User: Here is the target, a group 1 glycosyl transferase from Verrucomicrobiota, or possibly one domain of it: MVAVLRQAKGHLTLVRAARRLRDEGRPVRLVFVGEGPSKAPIDAEIARRQLGDAVQFTGYRDDIPAVLRALDALAIPSLHEGIPQTALQALACQTPVVGSDVGGIPSVIEAGVTGRLVPAGDDAALAAALRETFTNRAATQAMRERGRARVEERHSIARMADAVEALYRKRLGR

And here is the starting minibinder: SSKAVRDLLNAMKNIISLLAEISKNGGLSEKDEKQFFKDLKKMRQFKPVGITEEERKEIRKTYAQLRKFFEKEEKEANQ

Predicted starting complex, target first:
């Protein structure tokens, strides 16, 4: 998970989902990238769930693509979200995404096409979607490929605009 | 949304027409230059939100037309 440590980002929901996956016998590990005021409540939930051996906090990082390529999945379990830039980065890196069906997340993640969406705050649904991501390799691979293609399509339009402007300026002798 | 897709499609089609005018006339009128930069801005700001597969096909088709025309104009500019 890559987000500032704030309640609205849903770290507690992911911790609870990880407990569920571990109770199923899945040795999941959590990586929390970022800093923020909610560190203490997150630590308390990790301790309550007996997940201290499963969770790593990295603090602030500026190498987000490298982090994303090292993940088996990115979770965006937000209760509230604008347009999540980390979801766009994950699609570009072909990192599978499971996000909350809130705010701007559905505008980036097309459910069943480029990733998976779950109700916000629903740790059972989040655990189930993560399990499916890890176990249904064919569907997950197809979602990763489509996700990258969607981001490249968007990026190609912006690059075309830049190239057209450059051509216009060249013809004006600038 | 379907408005955002229509705005993008119209912007790309307008750019094709304006490039043809630049090629023919060596530039654009002040009015057409303002429209040119407005249409480029729409292309740069496009966010894929709630896009149907049919809308996506239309975007790809119109983008391919723009790319083909741009490549022709780019070659002529390099002569």
């Amino acid at each position: 998970m890559v987000a500032v440590l704030r309640q609205a980002k849903g770290h507690l929901t992911l911790v609870r989902a990880a407990r569920r996956l571990r109770d199923e016998g899945r040795p999941v590990r959590l990586v929390f990238v970022g800093e923020g005021p909610s560190k203490a409540p997150i630590d308390a939930e990790i301790a309550r769930r007996q997940l201290g051996d499963a969770v790593q906090f990295t603090g602030y990082r500026d190498d987000i693509p490298a982090v994303l390529r090292a993940l088996d999945a990115l979770a965006i379990p937000s209760l509230h979200e604008g347009i999540p830039q980390t979801a766009l980065q994950a699609l570009a890196c072909q990192t599978p995404v499971v996000g909350s069906d809130v705010g701007g997340i559905p505008s980036v993640i097309e459910a069943g096409v480029t990733g998976r969406l779950v109700p916000a705050g629903d740790d059972a649904a989040l655990a189930a979607a993560l399990r499916e991501t890890f176990t249904n390799r064919a569907a997950t691979q197809a979602m990763r490929e489509r996700g990258r293609a969607r981001v490249e399509e968007r990026h190609s339009i912006a690059r075309m605009a830049d190239a057209v402007e450059a051509l216009y300026r060249k013809r004006l002798g600038r | 949304s379907s408005k955002a897709v229509r705005d993008l499609l119209n912007a790309m089609k307008n750019i094709i027409s304006l490039l043809a005018e630049i090629s023919k006339n060596g530039g654009l009128s002040e009015k057409d230059e303002k429209q040119f930069f407005k249409d480029l801005k729409k292309m740069r700001q496009f966010k894929p939100v709630g896009i149907t597969e049919e809308e996506r096909k239309e975007i790809r088709k119109t983008y391919a037309q723009l790319r083909k025309f741009f490549e022709k104009e780019e070659k002529e500019a390099n002569q």

Where do they meet?

Advisor: The binder's three helices and their loops cover the target's helical stretch from Arg150 to Leu172, plus a patch around Ser107 and Glu110. Residues numbered below 80 here are the binder's, and those above 100 are the target's. All structures and outcomes are computed, not measured. Each trial is compared with the reference, the best design so far.

User: What happens with Pro48 to Gly, Ile51 to Val and Tyr63 to Gln?

Advisor: The trio is predicted to boost binding and becomes the reference. Tyr63 lies against Ser156, Ile157 and Met160, whereas Gln63 hydrogen-bonds to Ser156 and keeps Ile157. Gly48 gives up proline's contact with Arg154, perhaps freeing the loop, and position 51 makes no lasting contact either way. No substitution can take sole credit.

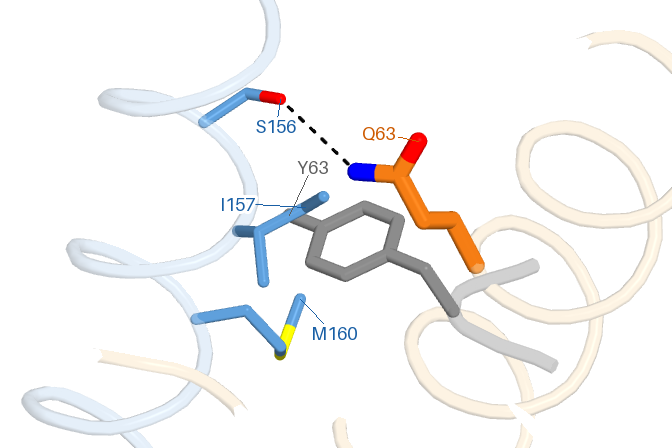
Tyr63 to Gln beside Ser156, Ile157 and Met160, with the old side chain gray, the new one orange and target residues blue. Each close-up shows one of several predicted models, with close polar atoms joined by dashes; the text follows the consensus of the predictions, so the two can differ.

User: And Met43 to Ile, Ile59 to Val and Phe70 to Asp?

Advisor: Predicted binding is about unchanged, so the reference stays. Ile43 loses most of methionine's packing, and Val59, like isoleucine, only grazes Ile157. Of Phe70's partners, Met160, Ala163, Val164 and Leu167, Asp70 keeps just Val164. New contacts, including a Glu76 salt bridge to Arg171, may compensate.

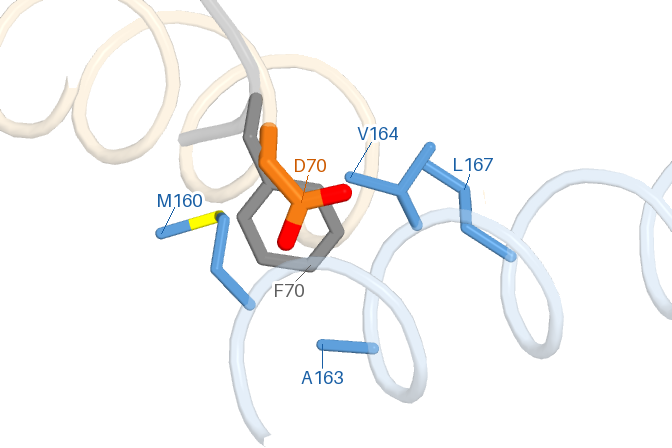
Phe70 to Asp, with the target's Met160, Ala163, Val164 and Leu167.

User: What about Leu19 to Ala with Glu73 to Arg?

Advisor: The pair comes out level in the prediction and is not kept. Ala19 no longer reaches Val164, and Arg73 replaces a salt bridge to Arg171 with a like charge. The contacts don't explain why this is tolerated.

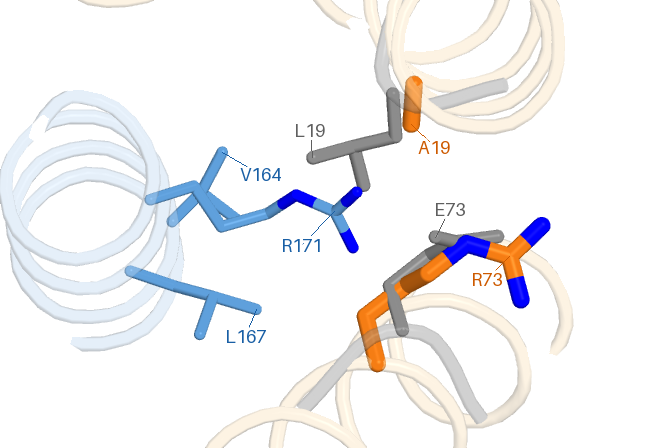
Glu73 to Arg and Leu19 to Ala, near Val164, Leu167 and Arg171.

User: Suppose Gln63 goes to Phe, Phe70 to Tyr and Ala77 to Leu?

Advisor: The prediction hardly moves, and the reference stands. On the third helix, Phe63 trades the Ser156 hydrogen bond for wider packing, Tyr70 keeps phenylalanine's partners, and Leu77 settles against Leu167, Lys170 and Arg171. The added hydrophobic contact brings no evident gain.

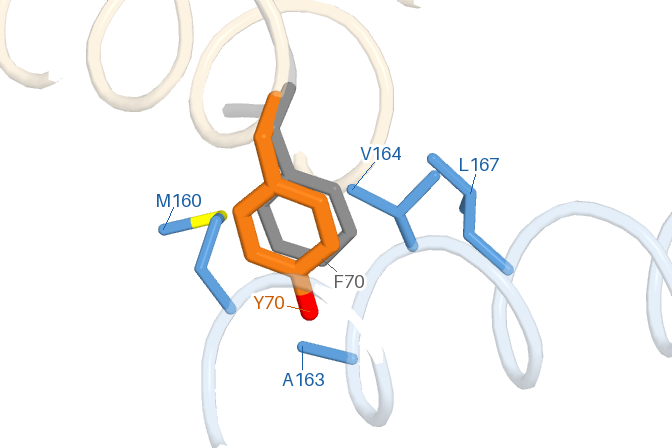
Phe70 to Tyr beside Met160, Ala163, Val164 and Leu167.

User: How do Phe46 to Leu, Arg67 to Tyr and Glu76 to Tyr fare?

Advisor: They are predicted to diminish binding and are dropped. Loop residue 46 leaves Ile157 for Glu153 and a backbone hydrogen bond to Arg154. Tyr67 keeps arginine's contact with Met160, while Tyr76 loses a faint one with Arg171. Gln63 also leaves Ile157, so poorer cover of that hydrophobic residue may contribute.

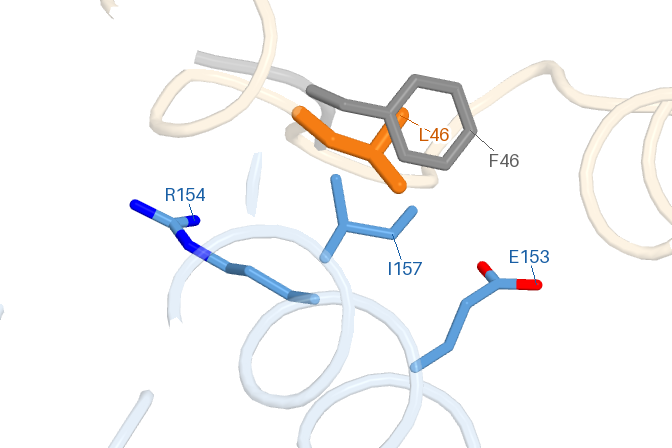
Phe46 to Leu, with Glu153, Arg154 and Ile157.

User: And Glu33 to Arg, Phe37 to Leu and Glu76 to Met?

Advisor: Predicted binding holds steady, so none is adopted. Arg33 still rests on Tyr168 but loses the hydrogen bond. Leu37 only brushes Glu165, where phenylalanine meets both Glu165 and Tyr168, and Met76 drifts from Arg171. These contacts on the second helix seem to have some slack.

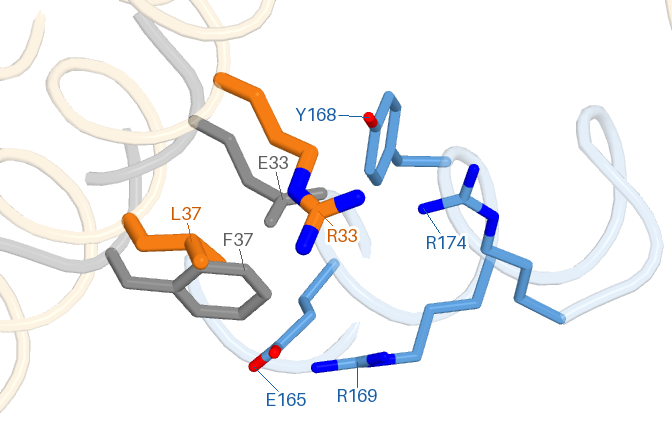
Phe37 to Leu and Glu33 to Arg, near Glu165, Tyr168, Arg169 and Arg174.

User: What of Leu40 to Arg, Gly48 to Lys and Val49 to Lys?

Advisor: This set comes out far behind in the prediction and is discarded. No reliable binding arrangement emerges, so the new contacts are unknown. Leu40 normally nestles against Ala161, Val164 and Glu165, where a charge could be costly to bury. The lysines also sit near Arg150 and might be repelled.

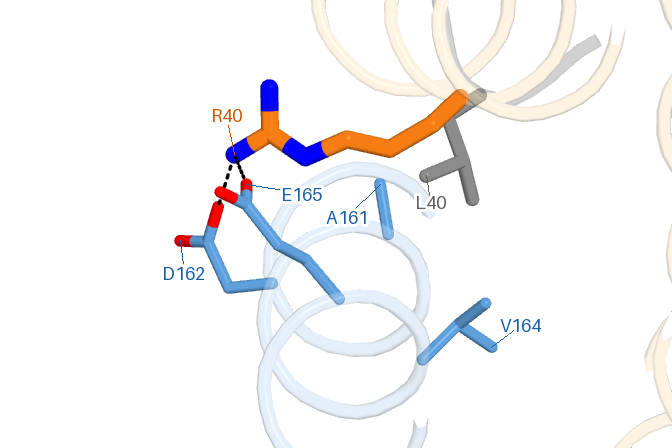
Leu40 to Arg, with Ala161, Asp162, Val164 and Glu165.

User: What do Phe37 to Tyr and Val49 to Asn do?

Advisor: They come out ahead in the prediction and form the new reference. Tyr37 keeps the same partners, Glu165 and Tyr168. Where Val49 simply touches Ser107 and Glu110, Asn49 hydrogen-bonds to Arg150 and the backbone of Pro106 and Ser107. The Gly48 backbone also bonds to Arg150. An amide plausibly suits this polar patch, though Tyr37 may contribute.

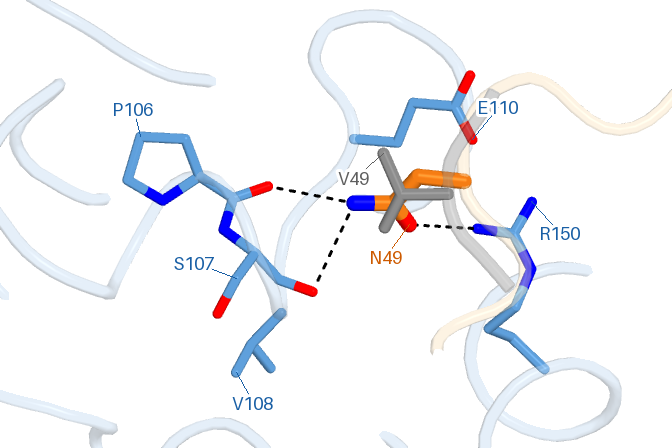
Val49 to Asn among Pro106, Ser107, Val108, Glu110 and Arg150.

User: How about Tyr37 to Ile, Arg56 to Glu and Phe70 to Trp?

Advisor: They are predicted to diminish binding sharply, and the reference stays. Ile37 loses the ring's contacts, and Glu56 puts a like charge beside Glu153 in place of a salt bridge. Trp70 gains a hydrogen bond to the Ala163 backbone but leaves Met160. Asn49 also loses its bond to Pro106. The charge reversal is one plausible cause.

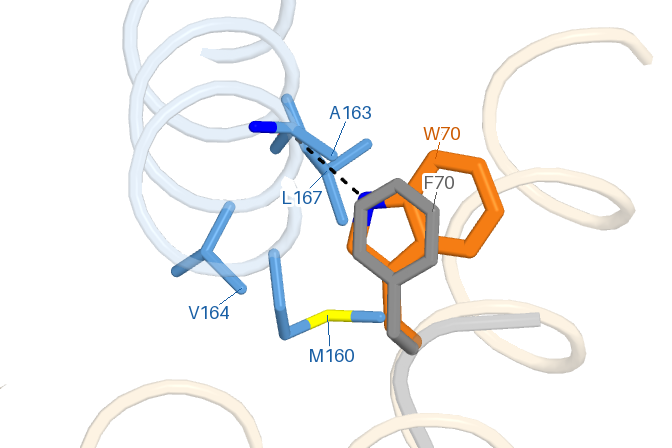
Phe70 to Trp, with Met160, Ala163, Val164 and Leu167.

User: And Arg56 to Gln with Glu76 to Arg?

Advisor: The pair falls far behind in the prediction and is set aside. Gln56 hydrogen-bonds to Glu153 but cannot form a salt bridge. Position 76 only skims Arg171 before and after, which suggests the loss of Arg56 matters more.

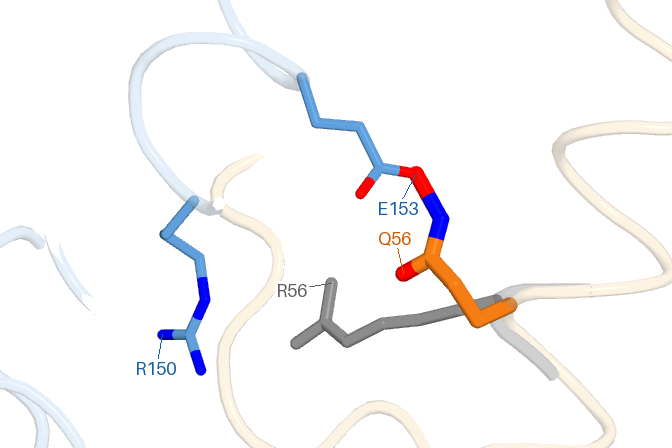
Arg56 to Gln beside Arg150 and Glu153.

User: What follows from Tyr37 to Phe and Lys47 to Pro?

Advisor: The design comes out behind in the prediction, so neither is kept. Phe37 has tyrosine's partners. Pro47 removes a like charge near Arg154, but Asn49 loses its hydrogen bond to Arg150. Proline may distort the loop, although the missing hydroxyl could matter too.

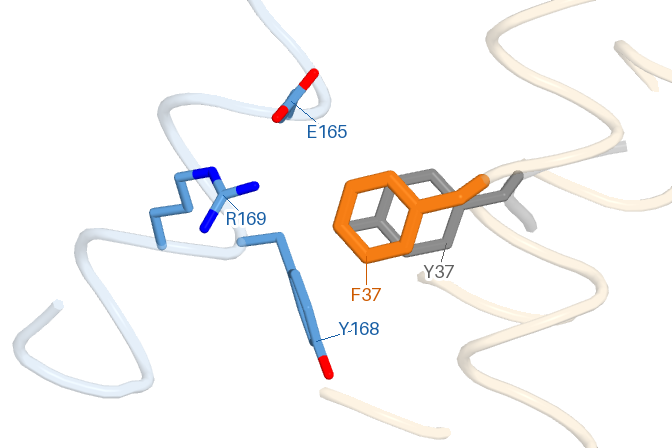
Tyr37 to Phe, near Glu165, Tyr168 and Arg169.

User: What about Leu28 to Tyr, Phe46 to Thr and Lys47 to Met?

Advisor: Together they are predicted to diminish binding greatly and are dropped. Tyr28 adds Leu172 to its Tyr168 contact, and Met47 moves from beside Arg154 onto Glu153. Thr46 abandons Ile157, as Leu46 does, hinting that the ring is useful. Ile15, Ile22 and Glu33 also lose contacts.

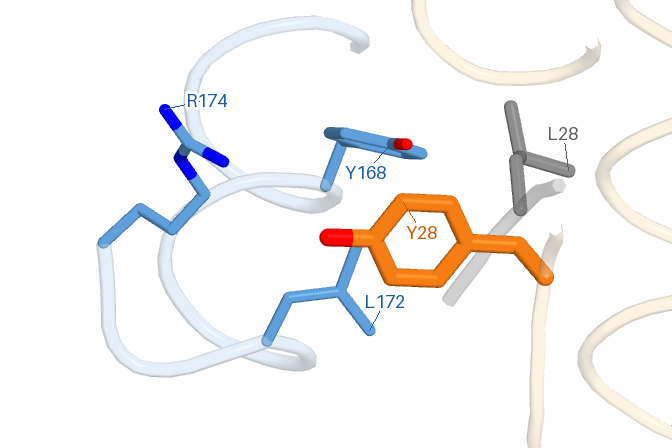
Leu28 to Tyr, with Tyr168, Leu172 and Arg174.

User: And Ser23 to Arg, Arg56 to Tyr and Glu73 to Asp?

Advisor: The prediction puts them far behind, leaving the reference in place. Arg23 brings a positive charge near Arg171, which serine hardly touches, while Asp73 preserves the salt bridge there. Tyr56 hydrogen-bonds to Arg150 but forfeits the Glu153 salt bridge, a loss common to all the Arg56 substitutions.

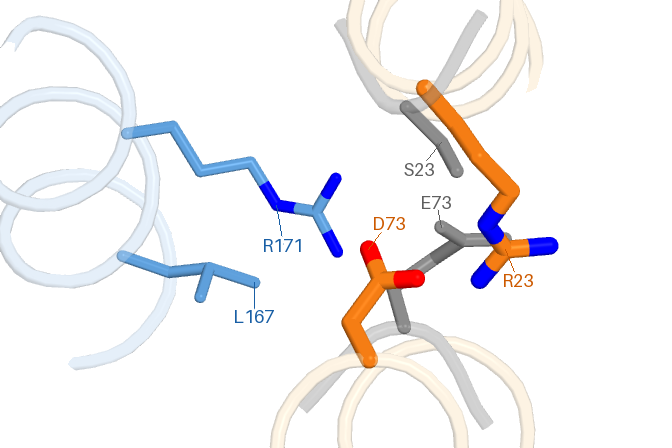
Glu73 to Asp and Ser23 to Arg, near Leu167 and Arg171.

User: How do Lys47 to Gln and Phe70 to Tyr compare?

Advisor: They roughly tie with the reference in the prediction and are not adopted. Gln47 rests on Ser107 and Arg154 without lysine's like charge, and Tyr70 matches phenylalanine's contacts. Relieving that repulsion apparently offers little.

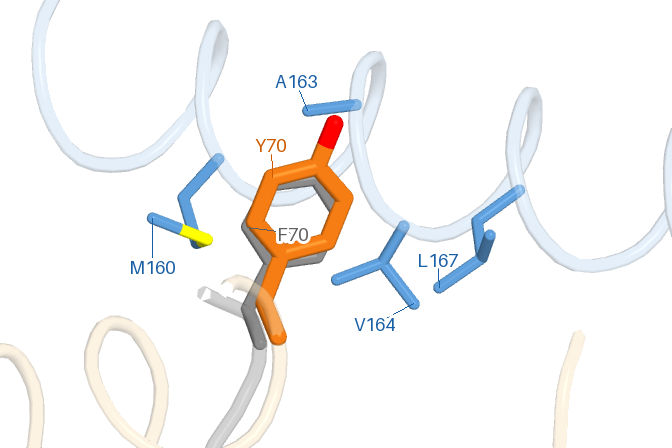
Phe70 to Tyr against Met160, Ala163, Val164 and Leu167.

User: Suppose Gly48 goes to Pro, Gln63 to Phe and Phe70 to Tyr?

Advisor: This comes out far behind in the prediction and is discarded. Pro48 touches Arg154, but both Gly48's and Asn49's hydrogen bonds to Arg150 disappear. Phe63 and Tyr70 pack as in the earlier trial that tolerates them together, so suspicion falls on proline restricting the loop.

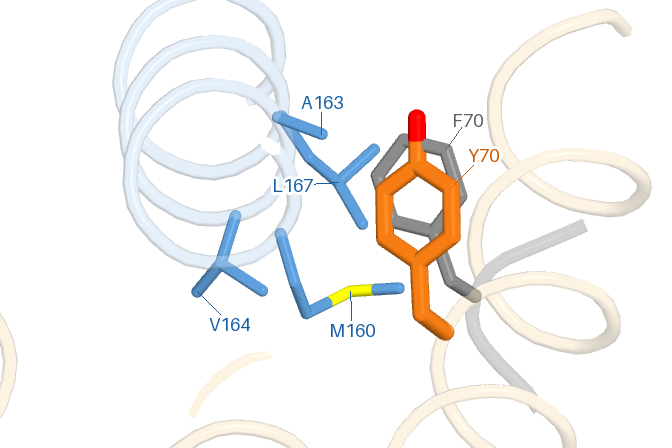
Phe70 to Tyr, shown with Met160, Ala163, Val164 and Leu167.

User: What about Gly27 to Phe and Ile59 to His?

Advisor: Predicted binding is much the same, so the reference remains. Phe27 just reaches Leu172, where glycine makes no steady contact. His59 exchanges a light touch on Ile157 for a hydrogen bond to Glu153, while Gln63 slips off Ile157. These changes may be minor or cancel out.

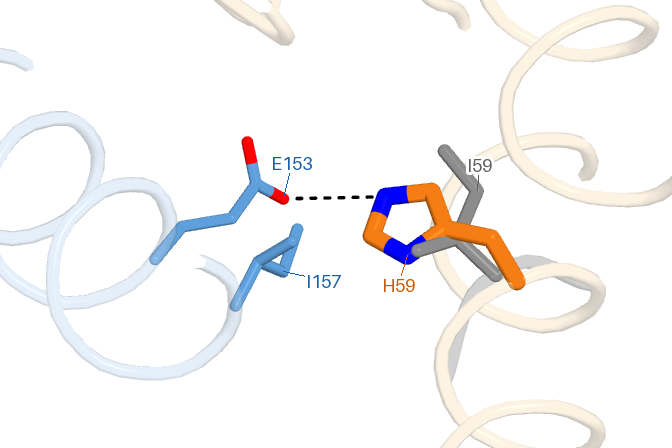
Ile59 to His beside Glu153 and Ile157.

User: And Asn49 to Pro, Gln63 to Leu and Phe70 to Leu?

Advisor: They are predicted to diminish binding substantially and are not kept. Pro49 touches Ser107, Val108 and Glu110 without asparagine's hydrogen bonds, and the backbone bonds from Gly48 to Arg150 and Gly50 to Glu110 vanish. Leu63 swaps Ser156 for Met160, which Leu70 leaves. Since positions 63 and 70 tolerate other changes, the loop is the likelier cause.

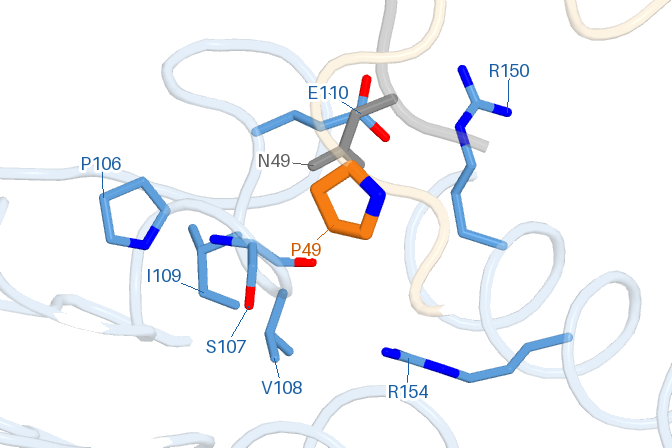
Asn49 to Pro among Pro106, Ser107, Val108, Ile109, Glu110, Arg150 and Arg154.

User: Which design is best overall?

Advisor: The one carrying Phe37 to Tyr, Pro48 to Gly, Val49 to Asn, Ile51 to Val and Tyr63 to Gln. It comes out far ahead of the start in the prediction, with a confidently modelled interface.

Its sequence is: SSKAVRDLLNAMKNIISLLAEISKNGGLSEKDEKQFYKDLKKMRQFKGNGVTEEERKEIRKTQAQLRKFFEKEEKEANQ

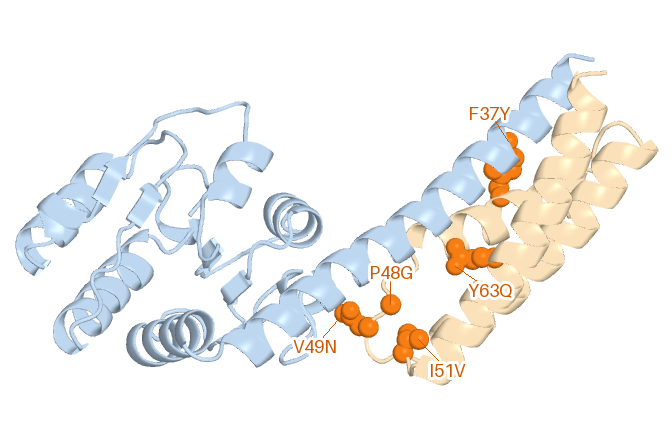
The final complex, with the target pale blue, the binder pale orange and side chains that differ from the start as orange spheres.

User: So what does this target want from a binder?

Advisor: The predictions favor hydrophobic cover along the target's Ile157, Ala161, Val164 and Tyr168, including the binder's Leu40, Phe46 and Tyr37. At the polar patch, they favor a flexible Gly48, a hydrogen-bonding Asn49 and a positive Arg56 facing Glu153. Positions 63 and 70 are more forgiving, and extra bulk at 27 or 77 shows no clear benefit.

They disfavor proline at 47 to 49, smaller side chains at 46, replacing Arg56, and adding positive charges at 40, 48 and 49 together. Because every trial combines substitutions, these preferences for individual positions remain inferences.